# Side-chain swaps in a nanobody against a Patescibacteria acylphosphatase

Target acylphosphatase: MKHLDILLSGRVQGVGLRYQAKETADKLGLYGCARNLNDGGVFIEAEGNKSSLNQFLEWLKSSPGISEIKESEISESKIKGYREFQIY

Starting nanobody (VHH): QVQLQESGGGLVQPGGSLRLSCAASGSDFDYYDMGWYRQAPGKQREQVATISALDKTKYADSVKGRFTISRDNAKNTVYLQMNSLKPEDTAVYYCNARGGPRSPGGGDSWGQGTQVTVSS

Modelled complex:
């Protein structure tokens, strides 16, 4: 069980990315959240097993939908105990 | 923490090619940003190329078009393909692994380095 903080920059707001992140996380059994940031970025917290988290990262690499992820920052942090994946 | 070991350095003529490898041990390799740095005698260590956990690459201007960084997460390995080598590329090359800037205990891990010598 791991927790990833994922900060994304680029063409990431207004392109359906947060909804697709929830859809993908739900399919993978991941919990957490996705939210827009005031600077135009997207912040994602994802909790789950390593295999599911790696598949989620592979999905991000695929340039989901019409998004264009130019930069990313990924940090591992402590489990927060999310029970679902929500969009804010 | 991740442990890093470089290989593939050596002596090569100008215009030649080398491929550096950096093997990483640790379960967190997939989440790390990886990079190659180099240090020539009497100079400061400089960034050569980086590749993020999402495969986004950056290169120093002096190596653009000649060097290619890549990663293979299945093998926990990062590579530097160096083409069209010049004498000014002579240096010790170091592999680096870094967690994201928001990591609360994140620090850099460095390999011991591999020597690349380009001489006519």
């Amino acid at each position: 069980m791991k927790h990833l903080d994922i900060l994304l920059s680029g063409r990431v707001q207004g392109v359906g990315l947060r909804y697709q992140a929830k859809e993908t996380a739900d399919k993978l059994g991941l919990y957490g959240c996705a939210r827009n940031l005031n600077d135009g970025g997207v912040f994602i917290e994802a909790e789950g097993n390593k295999s599911s988290l790696n598949q989620f990262l592979e999905w991000l690499k695929s340039s989901p939908g019409i998004s264009e992820i130019k930069e990313s920052e990924i940090s591992e942090s402590k489990i927060k105990g999310y029970r679902e994946f929500q969009i804010y | 923490q991740v442990q890093l070991q470089e290989s593939g350095g050596g002596l090569v003529q100008p215009g030649g090619s080398l491929r550096l490898s950096c093997a990483a041990s640790g379960s967190d390799f997939d989440y790390y940003d990886m990079g190659w740095y180099r240090q020539a005698p009497g100079k400061q260590r400089e960034q050569v190329a980086t590749i993020s956990a999402l495969d986004k690459t950056k290169y120093a201007d002096s190596v653009k078009g000649r060097f290619t960084i890549s990663r293979d997460n299945a093998k926990n390995t990062v590579y530097l393909q160096m083409n069209s080598l010049k004498p000014e590329d002579t240096a010790v090359y170091y592999c680096n692994a870094r967690g994201g800037p928001r990591s609360p205990g994140g620090g850099d891990s460095w390999g011991q380095g591999t020597q690349v010598t380009v001489s006519s």

The site combined helix residues, including the target's Asn54, Leu57, Leu60 and Lys61, with strand residues, including Lys2, Leu4 and Glu71 to Glu76. The binder's CDR1 sat by Lys2 and Asn54, its CDR2 by Leu60 and Ile74, and its CDR3 by Glu73.

No binder here was made or tested, and all structures and binding effects were predicted. Numbering is sequential along each chain and follows no antibody scheme. Swaps always name binder residues, and each design was built on and compared with the best design so far.

## 1. p.Tyr31Trp

In CDR1, Tyr31 lay against the target's Lys2, Leu4 and Leu57 and hydrogen-bonded to Asn54. With tryptophan swapped in, the design ended up a stronger predicted binder, and the swap was kept. Trp31 retained these partners except Leu57 and added Lys50 and Leu53. Its broader ring probably covered more leucine and lysine hydrocarbon while still offering a hydrogen bond.

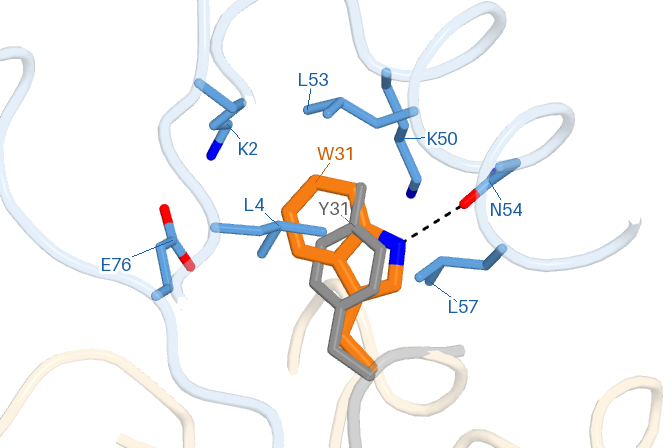
The p.Tyr31Trp swap near Lys2, Leu4, Lys50, Leu53 and Asn54, with the old side chain gray, the new one orange and target residues blue. In every panel, a dashed line is a polar contact in that particular model; the text follows the consensus of the predictions, so the two can differ.

## 2. p.Leu54Phe

In CDR2, Leu54 nestled among the target's Leu57, Leu60, Lys61, Ser72 and Ile74. Adding phenylalanine here was expected to weaken binding. No reliable bound arrangement emerged, perhaps because a flat ring fitted this largely nonpolar pocket less well than branched leucine.

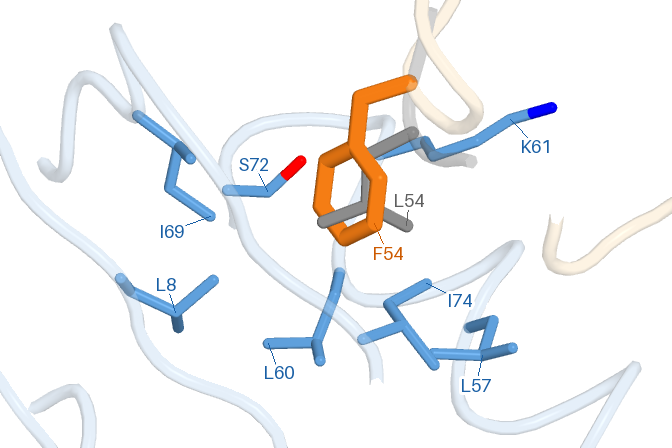
The p.Leu54Phe swap among target residues Leu57, Leu60, Lys61 and Ile74.

## 3. p.Asp30Glu

Asp30 in CDR1 had no lasting contact with the target. Our model estimated that glutamate left binding about the same, and it was not kept. The longer side chain formed a salt bridge with the target's Lys50 and a hydrogen bond to Asn54, but these may barely have repaid the cost of displacing water.

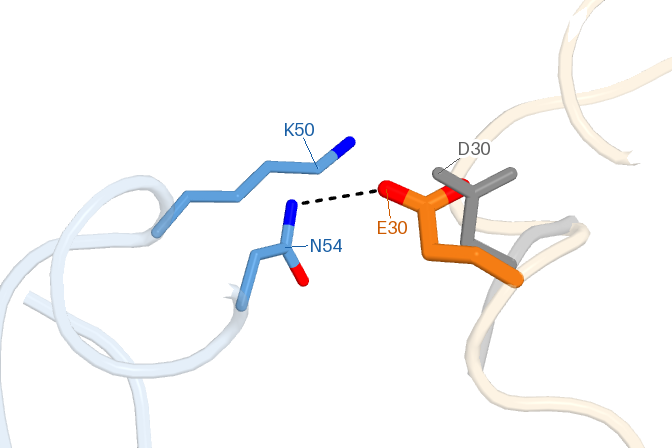
The p.Asp30Glu swap beside the target's Lys50 and Asn54.

## 4. p.Asp30Glu, p.Ala53Val and p.Thr57Ile

Ala53 in CDR2 rested on the target's Ile74, while Asp30 and Thr57 had no steady partners. The swaps left the design a stronger predicted binder, and all were carried forward.

Glu30 again reached Lys50 and Asn54, Val53 stayed on Ile74, and Ile57 found no partner. The binder's Asp33 lost a hydrogen bond to the Ile74 backbone, and its Lys56 stopped touching Glu71. Valine may have packed more fully, but no swap could be credited individually.

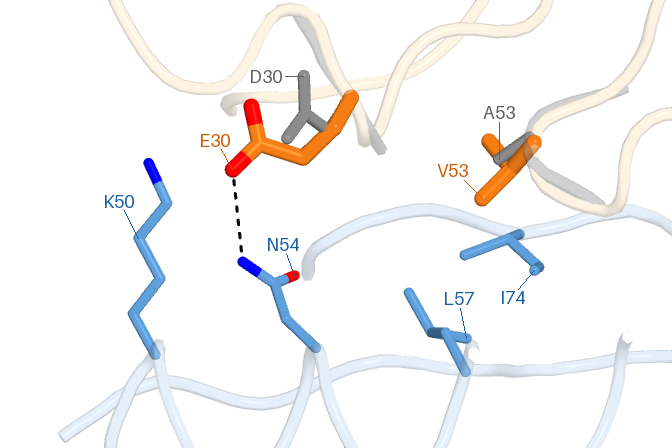
The p.Ala53Val and p.Asp30Glu swaps near the target's Lys50, Asn54 and Ile74.

## 5. p.Asp28Asn, p.Ser52Asn and p.Arg98Glu

Asp28 formed salt bridges with the target's Lys2 and Lys50, despite the like-charged Glu76 nearby. Ser52 hydrogen-bonded to Ser72, and Arg98 grazed Glu73. With the swaps in, the design ended up a weaker predicted binder.

Asn28 hydrogen-bonded to Lys50 and Glu76, Asn52 still bonded to Ser72, and Glu98 made no steady contact. Losing the salt bridges or putting an acid near Glu73 could each have hurt.

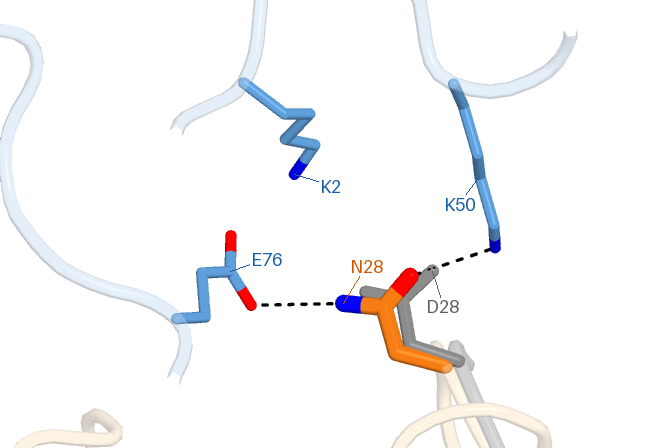
The p.Asp28Asn swap near the target's Lys2, Lys50 and Glu76.

## 6. p.Leu54Trp

Leu54 still occupied the pocket between the target's Leu57, Leu60 and Ile74. Adding tryptophan was expected to make binding far weaker. The complex could not be modelled with confidence, and the double ring was probably too bulky.

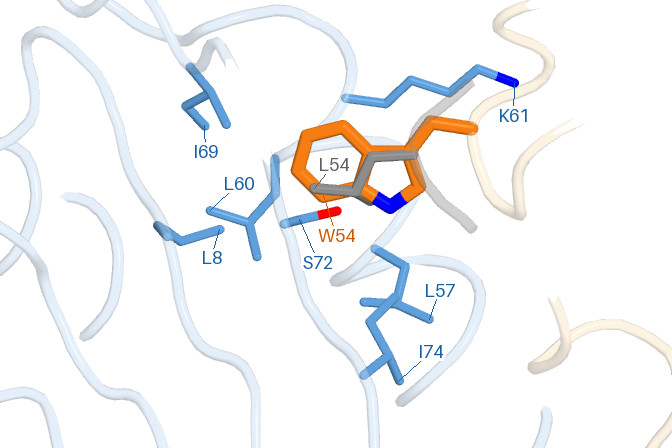
The p.Leu54Trp swap among the target's Leu57, Leu60, Lys61 and Ile74.

## 7. p.Leu54Pro, p.Pro101Glu and p.Arg102Phe

Leu54 filled its pocket, while in CDR3 Pro101 brushed the target's Glu76 and Arg102 leaned on Ser77 and Lys78. Our model estimated that the swaps greatly diminished binding, and it found no dependable pose. Proline may have distorted CDR2, or the acidic strand may have repelled Glu101, but the effects could not be separated.

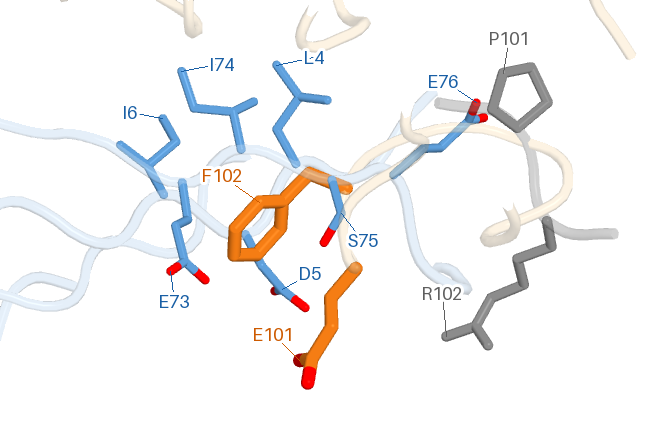
The p.Arg102Phe and p.Pro101Glu swaps near the target's Asp5, Glu73 and Glu76, with the variant laid onto the earlier pose.

## 8. p.Lys58Ala

Lys58, by CDR2, lay against the target's Glu71 and formed a salt bridge with it. Alanine left the design a weaker predicted binder. Ala58 had no steady partner, though the binder's Asp55 now rested on Lys61. The loss may have reflected the missing side-chain bulk rather than the charge itself.

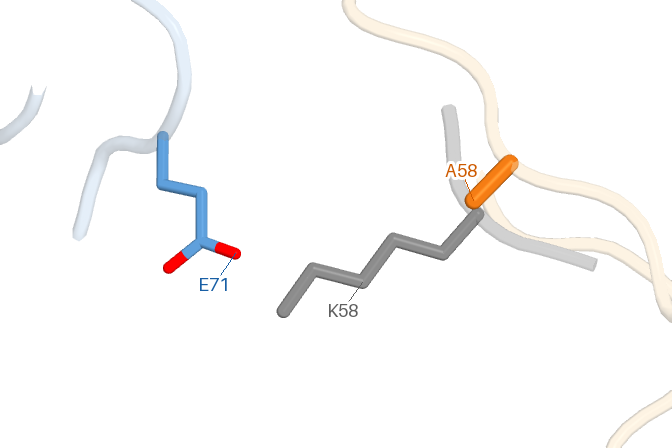
The p.Lys58Ala swap beside the target's Glu71.

## 9. p.Glu30Tyr, p.Trp31Phe and p.Pro101Leu

Glu30 engaged the target's Lys50 and Asn54, Trp31 covered the Leu4 and Leu53 patch, and Pro101 skimmed Glu76. With the swaps in, the design ended up binding more weakly in the model.

Tyr30 made only glancing contacts, and Phe31 covered the patch without bonding to Asn54. Leu101 gained contact with Asp5, Glu73 and Ile74 and a backbone hydrogen bond to Ser75. The polar losses in CDR1 may have outweighed those gains.

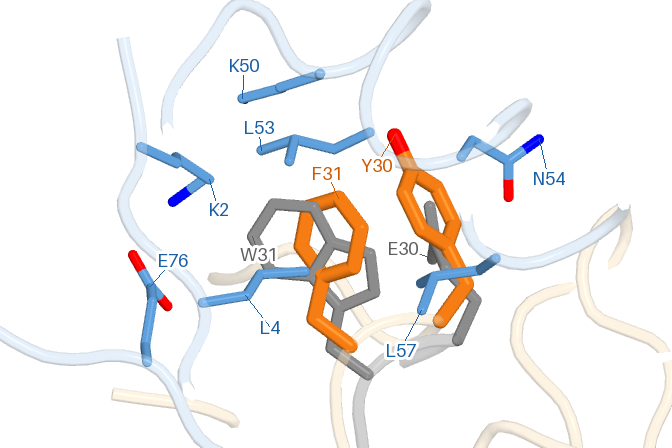
The p.Trp31Phe and p.Glu30Tyr swaps near the target's Leu4, Lys50, Leu53 and Asn54.

## 10. p.Glu30Gln, p.Trp31His and p.Gly100Tyr

Glu30 and Trp31 both contacted the target's Lys50 and Asn54, and Gly100 in CDR3 lightly touched Ser75 and Glu76. Adding these swaps was expected to weaken binding sharply. No trustworthy pose resulted. The lost charge, the smaller ring at 31 and crowding at 100 were all possible causes.

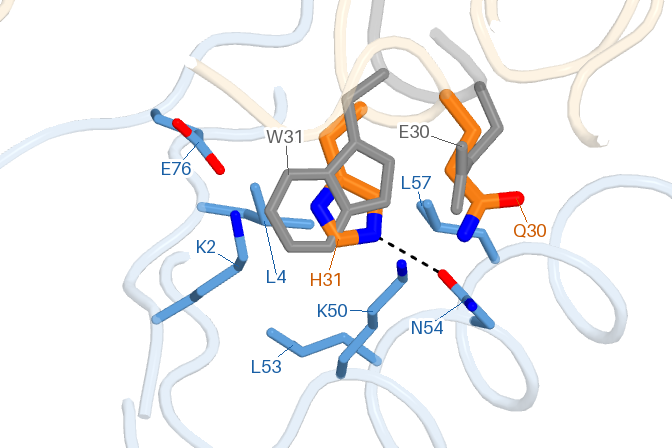
The p.Trp31His and p.Glu30Gln swaps near the target's Leu4, Lys50 and Asn54.

## 11. p.Arg102Gln

Arg102 lay along the target's Ser77 and Lys78. Our model estimated that glutamine did not appreciably change binding, and it was not kept. Gln102 only grazed Ser75 and Glu76, suggesting that arginine's side chain had contributed little.

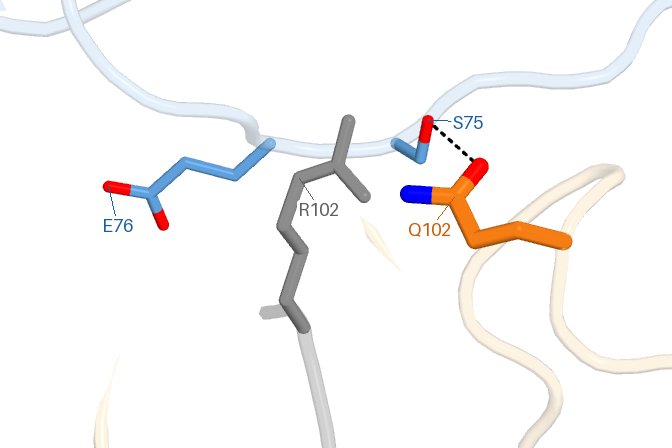
The p.Arg102Gln swap near the target's Ser75 and Glu76, with the old binder laid onto the new pose.

## 12. p.Pro101Ser

Pro101 made only faint contact with the target's Glu76. Serine left the design a stronger predicted binder and was carried forward. The Ser101 backbone hydrogen-bonded to Glu73, and the binder's Asp55 settled against Lys61. A small polar residue without proline's ring may have let CDR3 lie better along the strand.

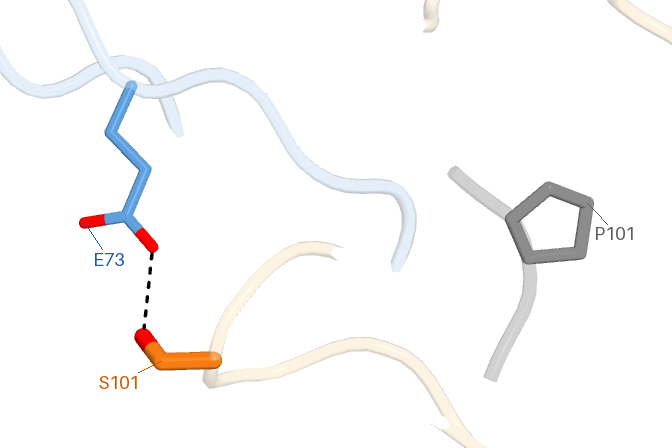
The p.Pro101Ser swap beside the target's Glu73, with the old binder laid onto the new pose.

## 13. p.Lys58Leu

Lys58 still formed its salt bridge with the target's Glu71. With leucine swapped in, the design ended up with predicted binding like that of the best design so far, and lysine stayed. Leu58 had no steady partner, so the bridge appeared dispensable. Contacts did not explain why leucine fared better than alanine, though bulk or the changed background may have mattered.

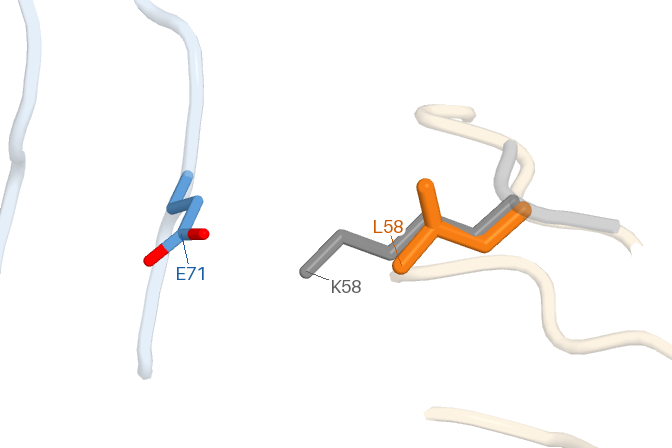
The p.Lys58Leu swap beside the target's Glu71.

## 14. p.Ser103Glu

Ser103 in CDR3 had no regular target partner. Adding glutamate was expected to make little difference to binding, and it was not kept. Glu103 also stayed clear of the target, probably facing solvent.

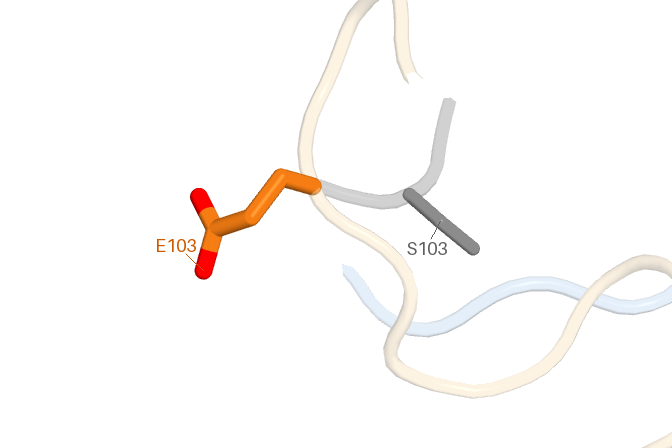
The p.Ser103Glu swap, with the old binder laid onto the new pose and no target residue close enough to draw.

## 15. p.Lys56Gly

Lys56 in CDR2 rested on the target's Ile69 and hydrogen-bonded to its backbone. Our model estimated that glycine boosted binding, and the swap was kept.

Gly56 had no steady contact, but in CDR3 the Arg102 backbone gained a hydrogen bond to the target's Ser75, and Ser103 gained one to the Glu76 backbone. Glycine may have relaxed the CDR2 turn and let the whole binder sit better.

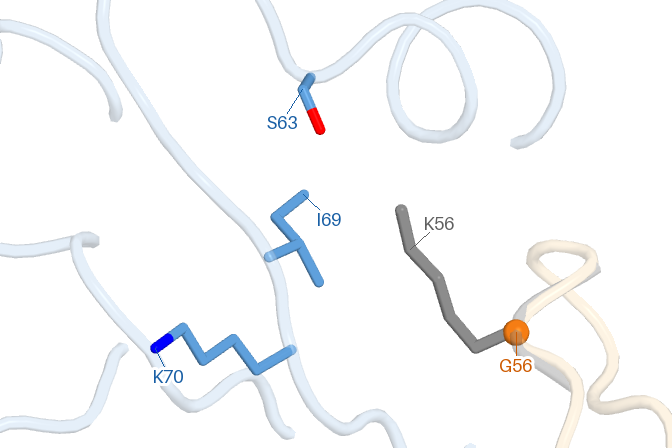
The p.Lys56Gly swap near the target's Ser63, Ile69 and Lys70.

## 16. p.Glu30Tyr, p.Val53Ser and p.Leu54Phe

Glu30 held the target's Lys50 and Asn54, Val53 touched Ile74, and Leu54 sat among Leu57, Leu60, Lys61 and Ser72. The swaps left the design a far weaker predicted binder.

Tyr30 kept only packing on Asn54, and Ser53 traded Ile74 for hydrogen bonds to Lys61 and Ser72. Phe54 left Leu57 and reached Leu8 and Ile69, while the binder's Asp28 lost its bridge to Lys2. The binder had probably shifted, though no single swap could be blamed.

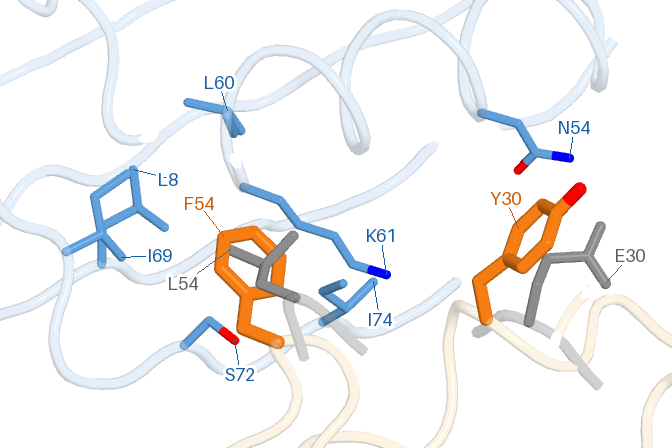
The p.Leu54Phe and p.Glu30Tyr swaps near the target's Leu8, Asn54, Leu60 and Ile69.

## 17. p.Glu30Tyr, p.Val53Ile and p.Gly100Ser

Glu30 paired with the target's Lys50, Val53 rested on Ile74, and Gly100 hydrogen-bonded to Ile74, backbone to backbone. With the swaps in, the design ended up a much weaker predicted binder, and its placement was uncertain. Crowding around Ile74 or the loss of the acid at 30 could have been responsible.

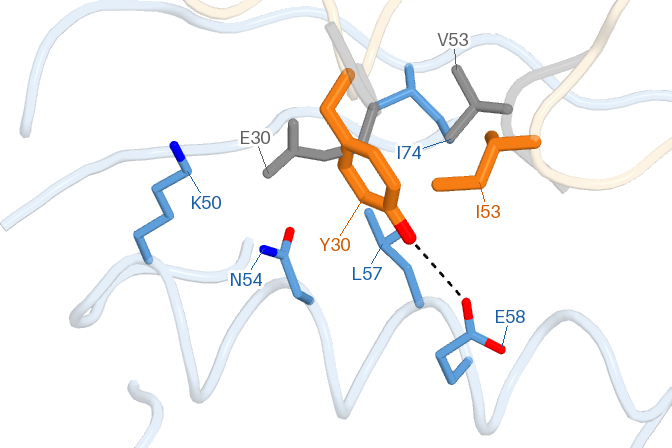
The p.Val53Ile and p.Glu30Tyr swaps near the target's Lys50, Asn54 and Ile74.

## 18. p.Leu54Ala

Leu54 lay against the target's Leu57, Leu60, Lys61 and Ser72. Adding alanine in its place was expected to make binding far weaker. No convincing complex emerged, presumably because a methyl group left the pocket underfilled.

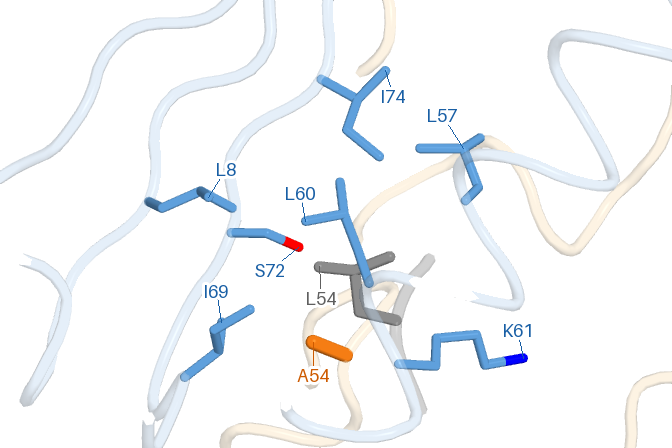
The p.Leu54Ala swap among the target's Leu57, Leu60, Lys61 and Ser72.

## 19. p.Leu54Asp

Leu54 again started in the pocket beside the target's Leu57 and Leu60. Our model estimated that aspartate severely diminished binding, and it gave no reliable pose. Burying a charge among leucines was probably costly, even with Lys61 nearby.

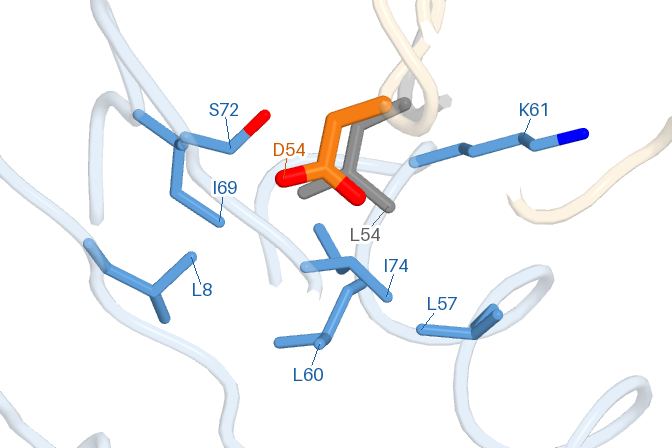
The p.Leu54Asp swap among the target's Leu57, Leu60 and Lys61, with the variant laid onto the earlier pose.

## The best design and what the target favored

Design 15 was the best overall, with a confidently modelled interface and far better predicted binding than the start. It carried p.Asp30Glu, p.Tyr31Trp, p.Ala53Val, p.Lys56Gly, p.Thr57Ile and p.Pro101Ser.

Final sequence: QVQLQESGGGLVQPGGSLRLSCAASGSDFEWYDMGWYRQAPGKQREQVATISVLDGIKYADSVKGRFTISRDNAKNTVYLQMNSLKPEDTAVYYCNARGGSRSPGGGDSWGQGTQVTVSS

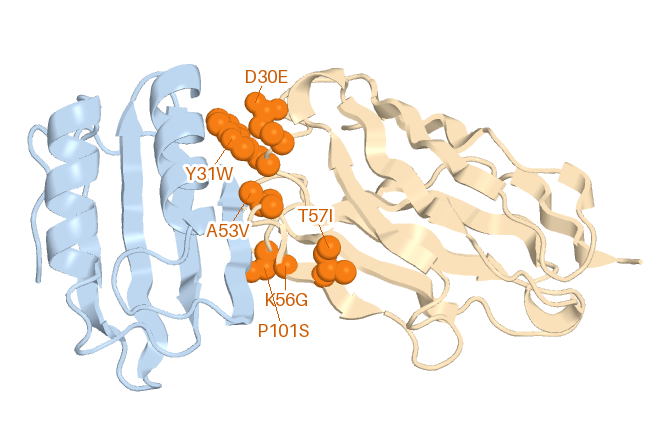
The whole final complex, with the target pale blue, the binder pale orange and side chains that differ from the start as orange spheres.

The predictions favored two nonpolar anchors on the binder. Leu54 suited the pocket at the target's Leu57, Leu60 and Lys61, where larger, smaller and charged replacements all fared worse. Trp31 covered Leu4 and Leu53 while bonding to Asn54. Around them, the better designs had acids at 28 and 30 facing Lys2 and Lys50, valine at 53 against Ile74, and Asp55 paired with Lys61, although none was shown to help alone.

The predictions also favored glycine at 56 and serine at 101, with CDR3 hydrogen-bonded along the target's Glu73 to Glu76. Positions 102 and 103 tolerated the polar swaps tried alone, and 58 accepted leucine but not alanine. The clearest thing to avoid was replacing Leu54. Tyrosine at 30 and any side chain at 100 also warranted caution, having appeared only in combinations predicted to bind worse.